The target is a bacteriophage CI repressor N-terminal domain-containing protein.

Target sequence: MSNTSLVSVLHRLKELTGTSSDSALAKELGVSPQTLSSWKVRESIPYAFCIEAANRHSVSLDWLLLGIGSPARTAQAGPANAAQELLDLVQGLAPADLQALRIQIVDRLRLQELERRLEQLSAAVHSA

Starting nanobody, numbered sequentially along the chain: EVQLVESGGGLVQPGGSLRLSCVGSGRDFGKYSVGWYRQAPGQEPEFLARIFSPDFSIYADSVKGRFTISRDLAKSTVYLQMDYLKPEDTAVYYCNAGRFSSTNDAWGQGTQVTVSS

Predicted starting complex, target first:
Amino acid sequence: MSNTSLVSVLHRLKELTGTSSDSALAKELGVSPQTLSSWKVRESIPYAFCIEAANRHSVSLDWLLLGIGSPARTAQAGPANAAQELLDLVQGLAPADLQALRIQIVDRLRLQELERRLEQLSAAVHSA
Amino acid sequence: EVQLVESGGGLVQPGGSLRLSCVGSGRDFGKYSVGWYRQAPGQEPEFLARIFSPDFSIYADSVKGRFTISRDLAKSTVYLQMDYLKPEDTAVYYCNAGRFSSTNDAWGQGTQVTVSS
């Protein structure tokens, strides 16, 4: 079994959430059952979700995505460490996986910009 | 919304032990992952340990074997048992609670631990 397969990533997420079924996992992750089913049908690793979750919960991306090393992030903390960990992982990805990651990152950045713009518009309305 | 209160800090001699407590209030505290961090003056925060639901725990290499994280669900409390304390463990210790389904986490106010010969 590949340590970078979707099945392996979902298994490690189940360990973190203390769940044994996809239904329970989806609930604990805060994603719809349809979203989790979509990951399984496409055999696509939810890289953006994993990166965000690992950062917030101090989990190693190497462990979560690749099954390598300890589940704990290395001794250095903070955003710079997370960014370096991502760069290291990218060097190990196959071209197809790199493209999938790029797409997910681009989509996340677009969402963040829309959220920022909505926040700015909301502030402008309330400050009149 | 979860609110956290740390306690158990104090002054201890090198080689001594302390147990920190993080008491959580709010619904579903038991479903939160709870982590301990520390920050010495002029330094970046350092991750120490985190306990996940139900009892999966992870530790930073710097404290593995000396610190133990545990949870008492009935008391809505997470503990950090710190053994063989060293002067370099001197810092303010904070607990953090987060949940995979939420983008907001909670922080406690911090508790001072001083290890001095």

All structures and binding effects here are computed predictions, not measurements.

The first trial is P54K/T103R, and the variant's predicted affinity is about the same as that of the starting nanobody. Neither proline nor lysine at binder position 54, in CDR2, keeps a steady contact. In CDR3, T103 only grazes target R56, whereas R103 forms a salt bridge with target E115. Binder R99 also gains a salt bridge to target E28, while binder F100 loses its packing against target L16. These changes may offset one another, and the starting design remains the parent sequence.

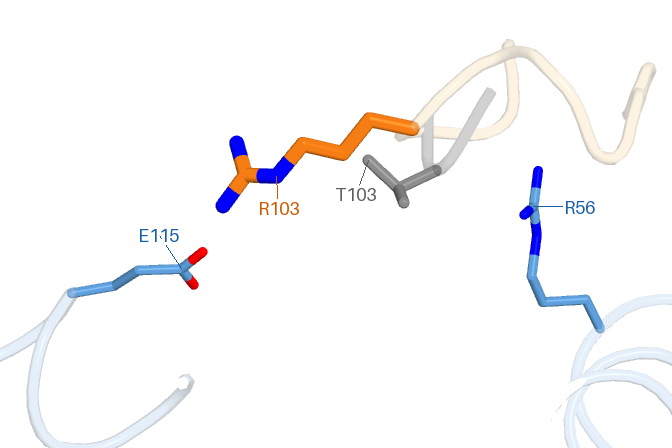
T103R beside target R56 and E115, with the old side chain in gray, the new one in orange and target residues in blue. Here and below, any dashes link polar atoms that lie close in one sampled model; some don't hold up in repeat predictions, and the text doesn't count them.

Assuming the binder acquires Y59R/G98K, the complex is expected to be less stable. In the parent sequence, Y59 in CDR2 lightly touches target A72, and G98 in CDR3 lightly touches target H57. The variant cannot be placed reliably on the target. A long, charged lysine may fit poorly where there was only glycine, but the two swaps cannot be judged separately, and neither is kept.

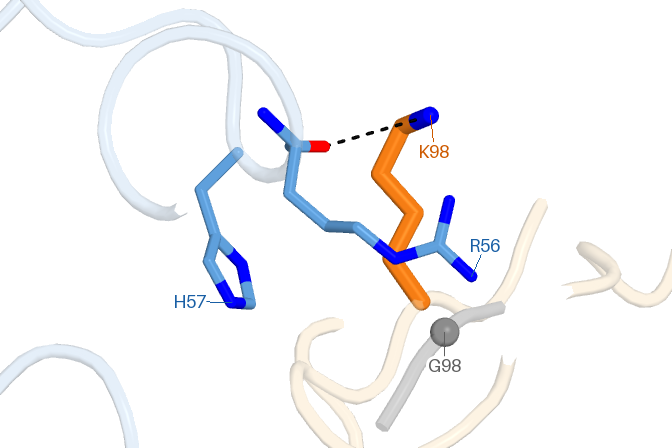
G98K beside target R56 and H57.

With P54K/R99T, predicted affinity improves. Binder K54 now packs against target G18, where proline had no steady partner. In CDR3, T99 preserves the backbone hydrogen bond that R99 made to target R56 and adds one to target H57. Either new contact could help, and since P54K also appeared in a neutral pair, it may depend on its context. This variant becomes the parent sequence.

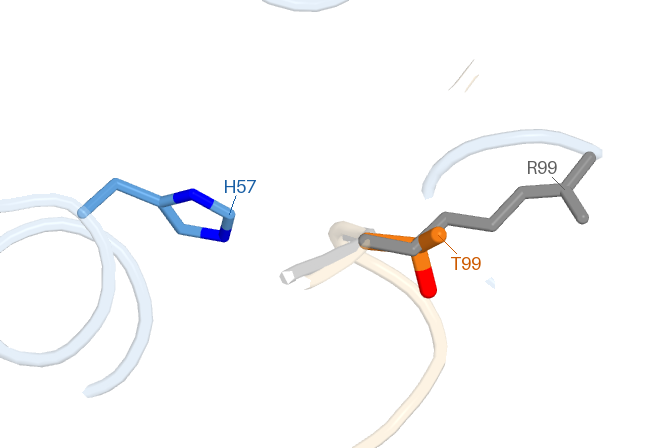
R99T beside target H57.

The modelled effect of D55G/S102L/T103R on binding is favorable. Binder position 55, in CDR2, has no steady contact before or after. In CDR3, position 102 trades its backbone hydrogen bond to target R56 for leucine packing against target E52, while position 103 goes from grazing R56 to making a backbone hydrogen bond with it. Binder K54 gains packing on target T17, although binder F52 loses target V59 and binder F56 loses target W63 and P71. The broader CDR3 contact may outweigh those losses. All three swaps enter the parent sequence.

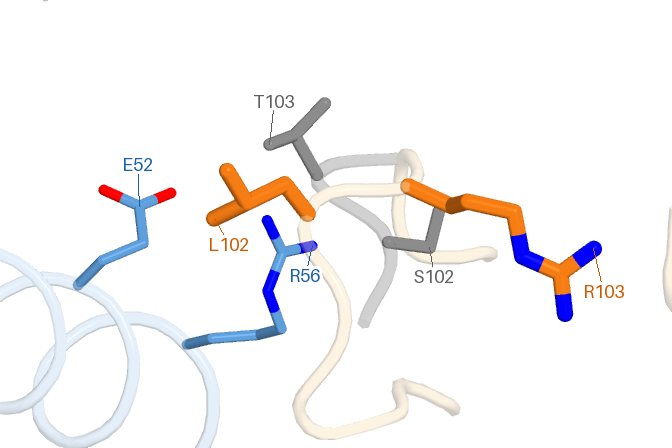
S102L/T103R beside target E52 and R56.

When F56V/F100D goes into the binder, predicted affinity falls sharply. In the parent sequence, F56 in CDR2 rests on target E15 and L16, and F100 in CDR3 sits among target L16, T17, L29, A53 and H57. No dependable binding arrangement emerges for the variant. Aspartate would bring a charge into a largely nonpolar patch, and valine has less reach than phenylalanine, so either could be responsible. Both are dropped.

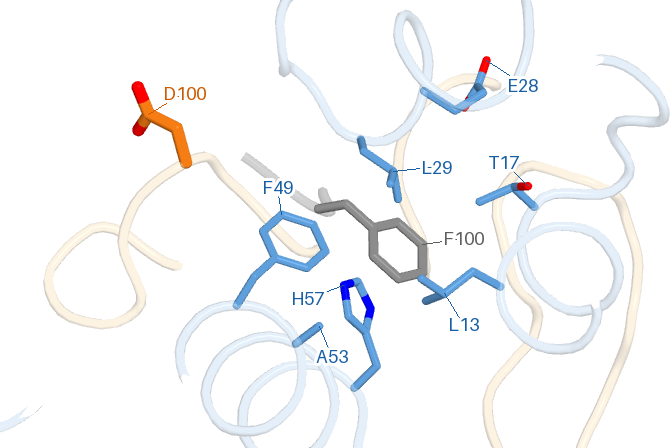
F100D with target residues including T17, L29, A53 and H57.

For variant R50N, computed affinity is far lower than for the parent sequence. Binder R50, in CDR2, lies against target H57 and hydrogen bonds to its backbone. With asparagine, the binder's placement becomes uncertain. This single swap isolates the position, and a likely explanation is that asparagine is too short to supply both contacts. R50 stays.

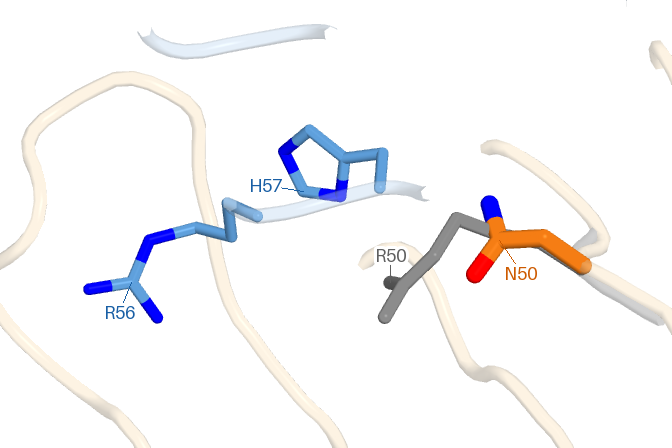
R50N beside target R56 and H57.

The K54H/G98Q variant's predicted affinity is far below that of the parent sequence. Binder H54 retains the lysine's packing on target T17 and G18, adds target L16, and hydrogen bonds to the backbone of target E15 and G18. Binder Q98 packs on target R56 and bonds to its backbone, where glycine only brushed target H57. These richer contacts do not explain the result, and the pair is not kept.

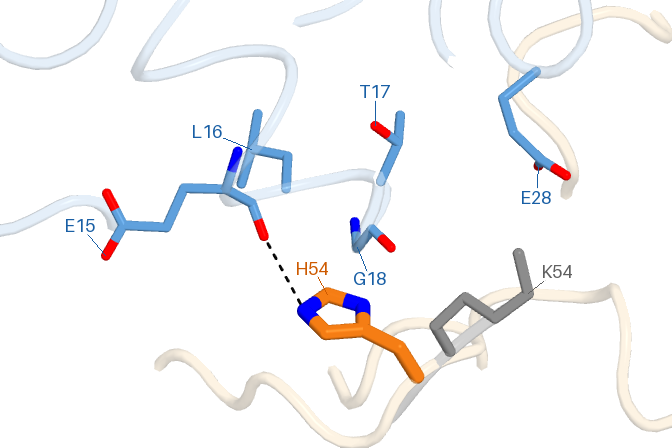
K54H with target E15, L16, T17, G18 and E28.

If the binder takes on R50Y/F52L, the complex is predicted to be much less stable. Both original CDR2 residues contact target H57, and binder F52 also lies against target L16. The variant has no well-defined position on the target. Losing the arginine may be enough, as R50N suggests, though removing the aromatic ring at 52 could add to the cost. The parent sequence stands.

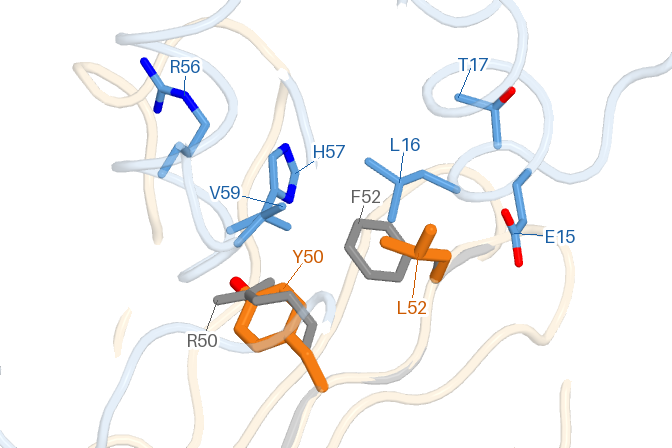
R50Y/F52L with target residues including L16, H57 and V59.

With N96D/G98D/F100R, predicted affinity is severely compromised. Binder N96 and G98 originally make only glancing contact with target R56 and H57, respectively, while binder F100 occupies the patch around target L29 and A53. The new contacts cannot be modelled with confidence. Arginine probably suits that nonpolar surface poorly, but two acidic residues arrive in CDR3 with it, so the cause is unresolved. None is carried forward.

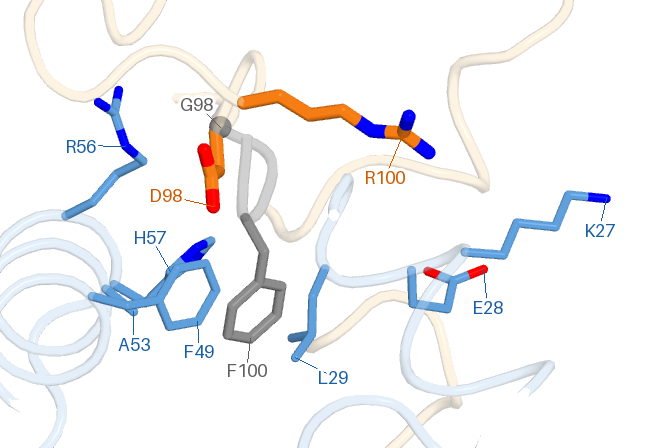
G98D/F100R with target residues including L29, A53, R56 and H57.

The computed effect of F56A/S101G on binding is strongly detrimental. Alanine removes the binder ring that covers target E15 and L16, and glycine replaces a CDR3 serine that only skims target L29 and R56. Without a trustworthy model of the variant complex, lost packing and a more flexible loop are only plausible explanations. Both swaps are set aside.

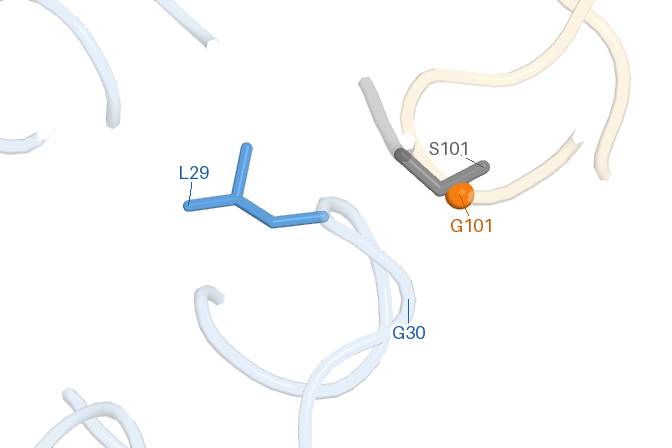
S101G beside target L29 and G30.

Putting T99Q/F100Y into the binder makes predicted affinity drop steeply. In the parent sequence, T99 makes a backbone hydrogen bond to target H57, next to the nonpolar contacts of binder F100. How the variant would sit is unclear. Tyrosine keeps the ring but adds a hydroxyl that may be hard to bury, and glutamine may shift the loop's preferred shape. The parent sequence is unchanged.

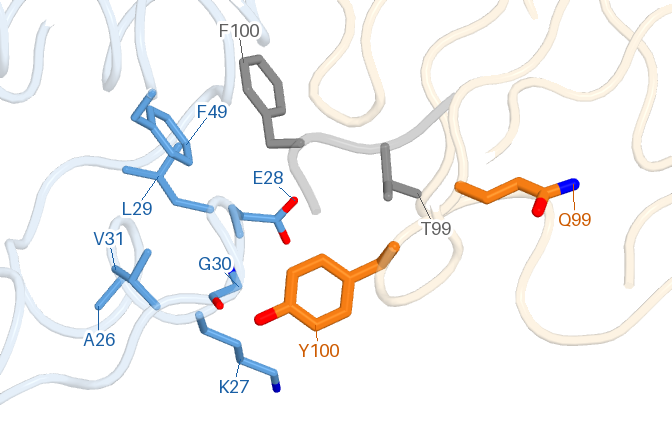
T99Q/F100Y with target residues including E28, L29 and F49.

For variant N96H/D105Y, expected affinity is much lower than for the parent sequence. Both CDR3 positions start out barely in contact with target R56. H96 remains so, while Y105 packs against it. Removing a negative charge near that arginine may matter, but the contacts do not account for so large a loss. Neither swap is retained.

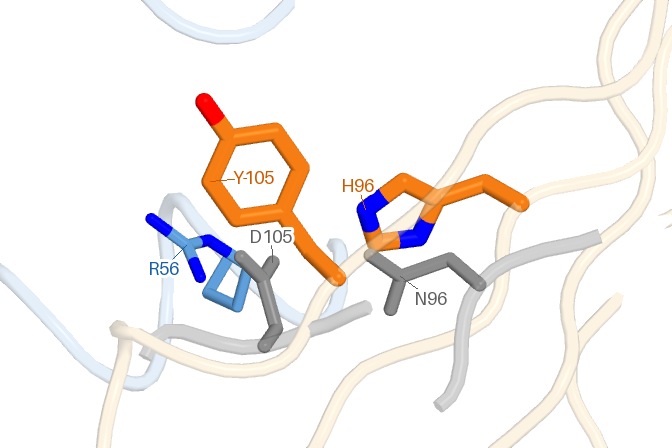
N96H/D105Y beside target R56.

The F56S/S101V variant's modelled affinity is far weaker than that of the parent sequence. Binder S56 replaces ring packing on target E15 and L16 with hydrogen bonds to their backbone, and binder V101, like the serine, only skims the area around target L29. Elsewhere, binder S53, K54 and T99 gain contacts with target E28, T19 and R56, respectively, but binder I58 loses target V59 and binder F100 loses target L16. The added hydrogen bonds seem a poor substitute for nonpolar packing here, and the pair is dropped.

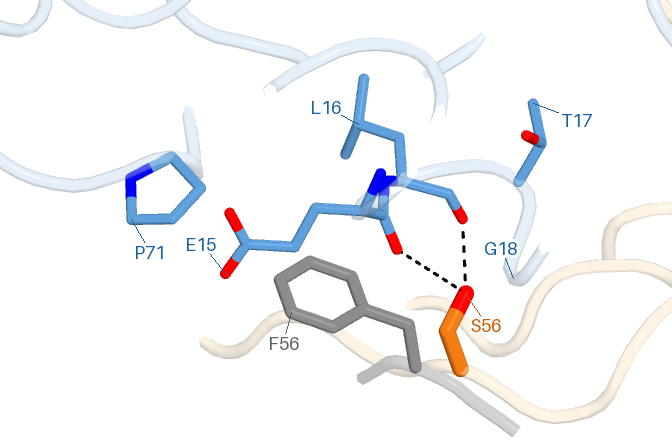
F56S with target E15, L16, T17, G18 and P71.

Should the binder acquire R50L/T99V/D105E, the complex is expected to be far less stable. Originally, binder R50 and T99 both hydrogen bond to target H57, and binder D105 grazes target R56. The variant settles into no reliable arrangement. Leucine cannot reproduce the arginine's side-chain hydrogen bond, which fits the other losses at position 50, although the accompanying swaps may contribute. None is adopted.

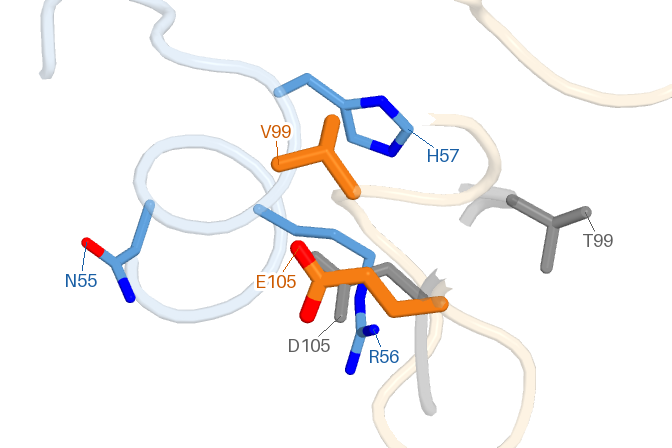
T99V/D105E beside target N55, R56 and H57.

With G98V, predicted affinity improves. Where glycine scarcely reached target H57, binder V98 packs against both target R56 and H57, and the backbone hydrogen bond of binder T99 moves from H57 to R56. A compact nonpolar side chain appears to fill spare room. Lysine, glutamine and aspartate may be too long or too polar for that space, though each was tried only alongside other swaps. G98V joins the parent sequence.

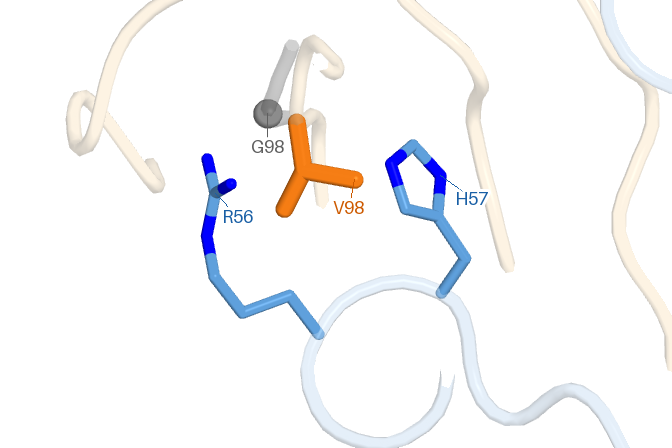
G98V beside target R56 and H57.

The best design overall carries P54K/D55G/G98V/R99T/S102L/T103R. It is predicted to bind far better than the starting nanobody, and its interface is modelled with confidence.

Final sequence: EVQLVESGGGLVQPGGSLRLSCVGSGRDFGKYSVGWYRQAPGQEPEFLARIFSKGFSIYADSVKGRFTISRDLAKSTVYLQMDYLKPEDTAVYYCNAVTFSLRNDAWGQGTQVTVSS

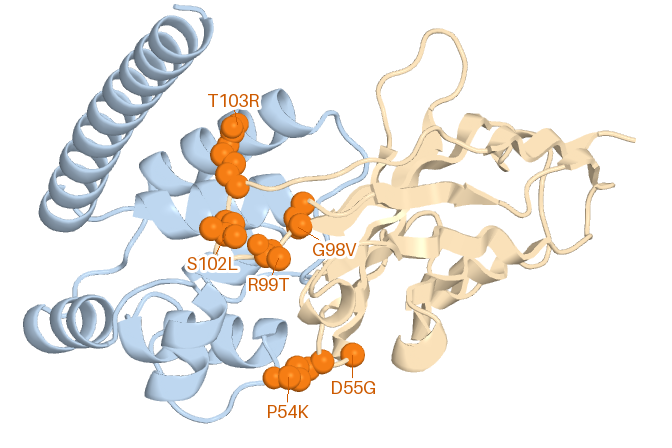
The whole final complex, with the target in pale blue, the binder in pale orange and the side chains that differ from the start as orange spheres.

The predictions favor a binder that surrounds target R56 and H57. Target H57 takes hydrogen bonds from binder S33 and R50, and a small nonpolar valine at binder position 98 packs on both target residues. Target R56 takes backbone hydrogen bonds from binder T99 and L102 and a salt bridge from the acidic binder D105. Nearby in the final model, binder R103 pairs with target E52, and the binder's framework Y37 and F47 hold target S58.

The predictions also favor phenylalanine at binder positions 52, 56 and 100, all meeting target L16, with F100 extending to target T17, L29, A53 and H57. Binder K54 adds packing on target T17 and G18, as does binder I58 on target P71 and A72. The clearest thing to avoid in the binder is replacing R50. On the evidence of combined swaps, it is also best to avoid smaller side chains at 52 or 56, added polarity at 100, and long or charged residues at 98. Extra hydrogen bonds or salt bridges alone do not ensure better predicted binding.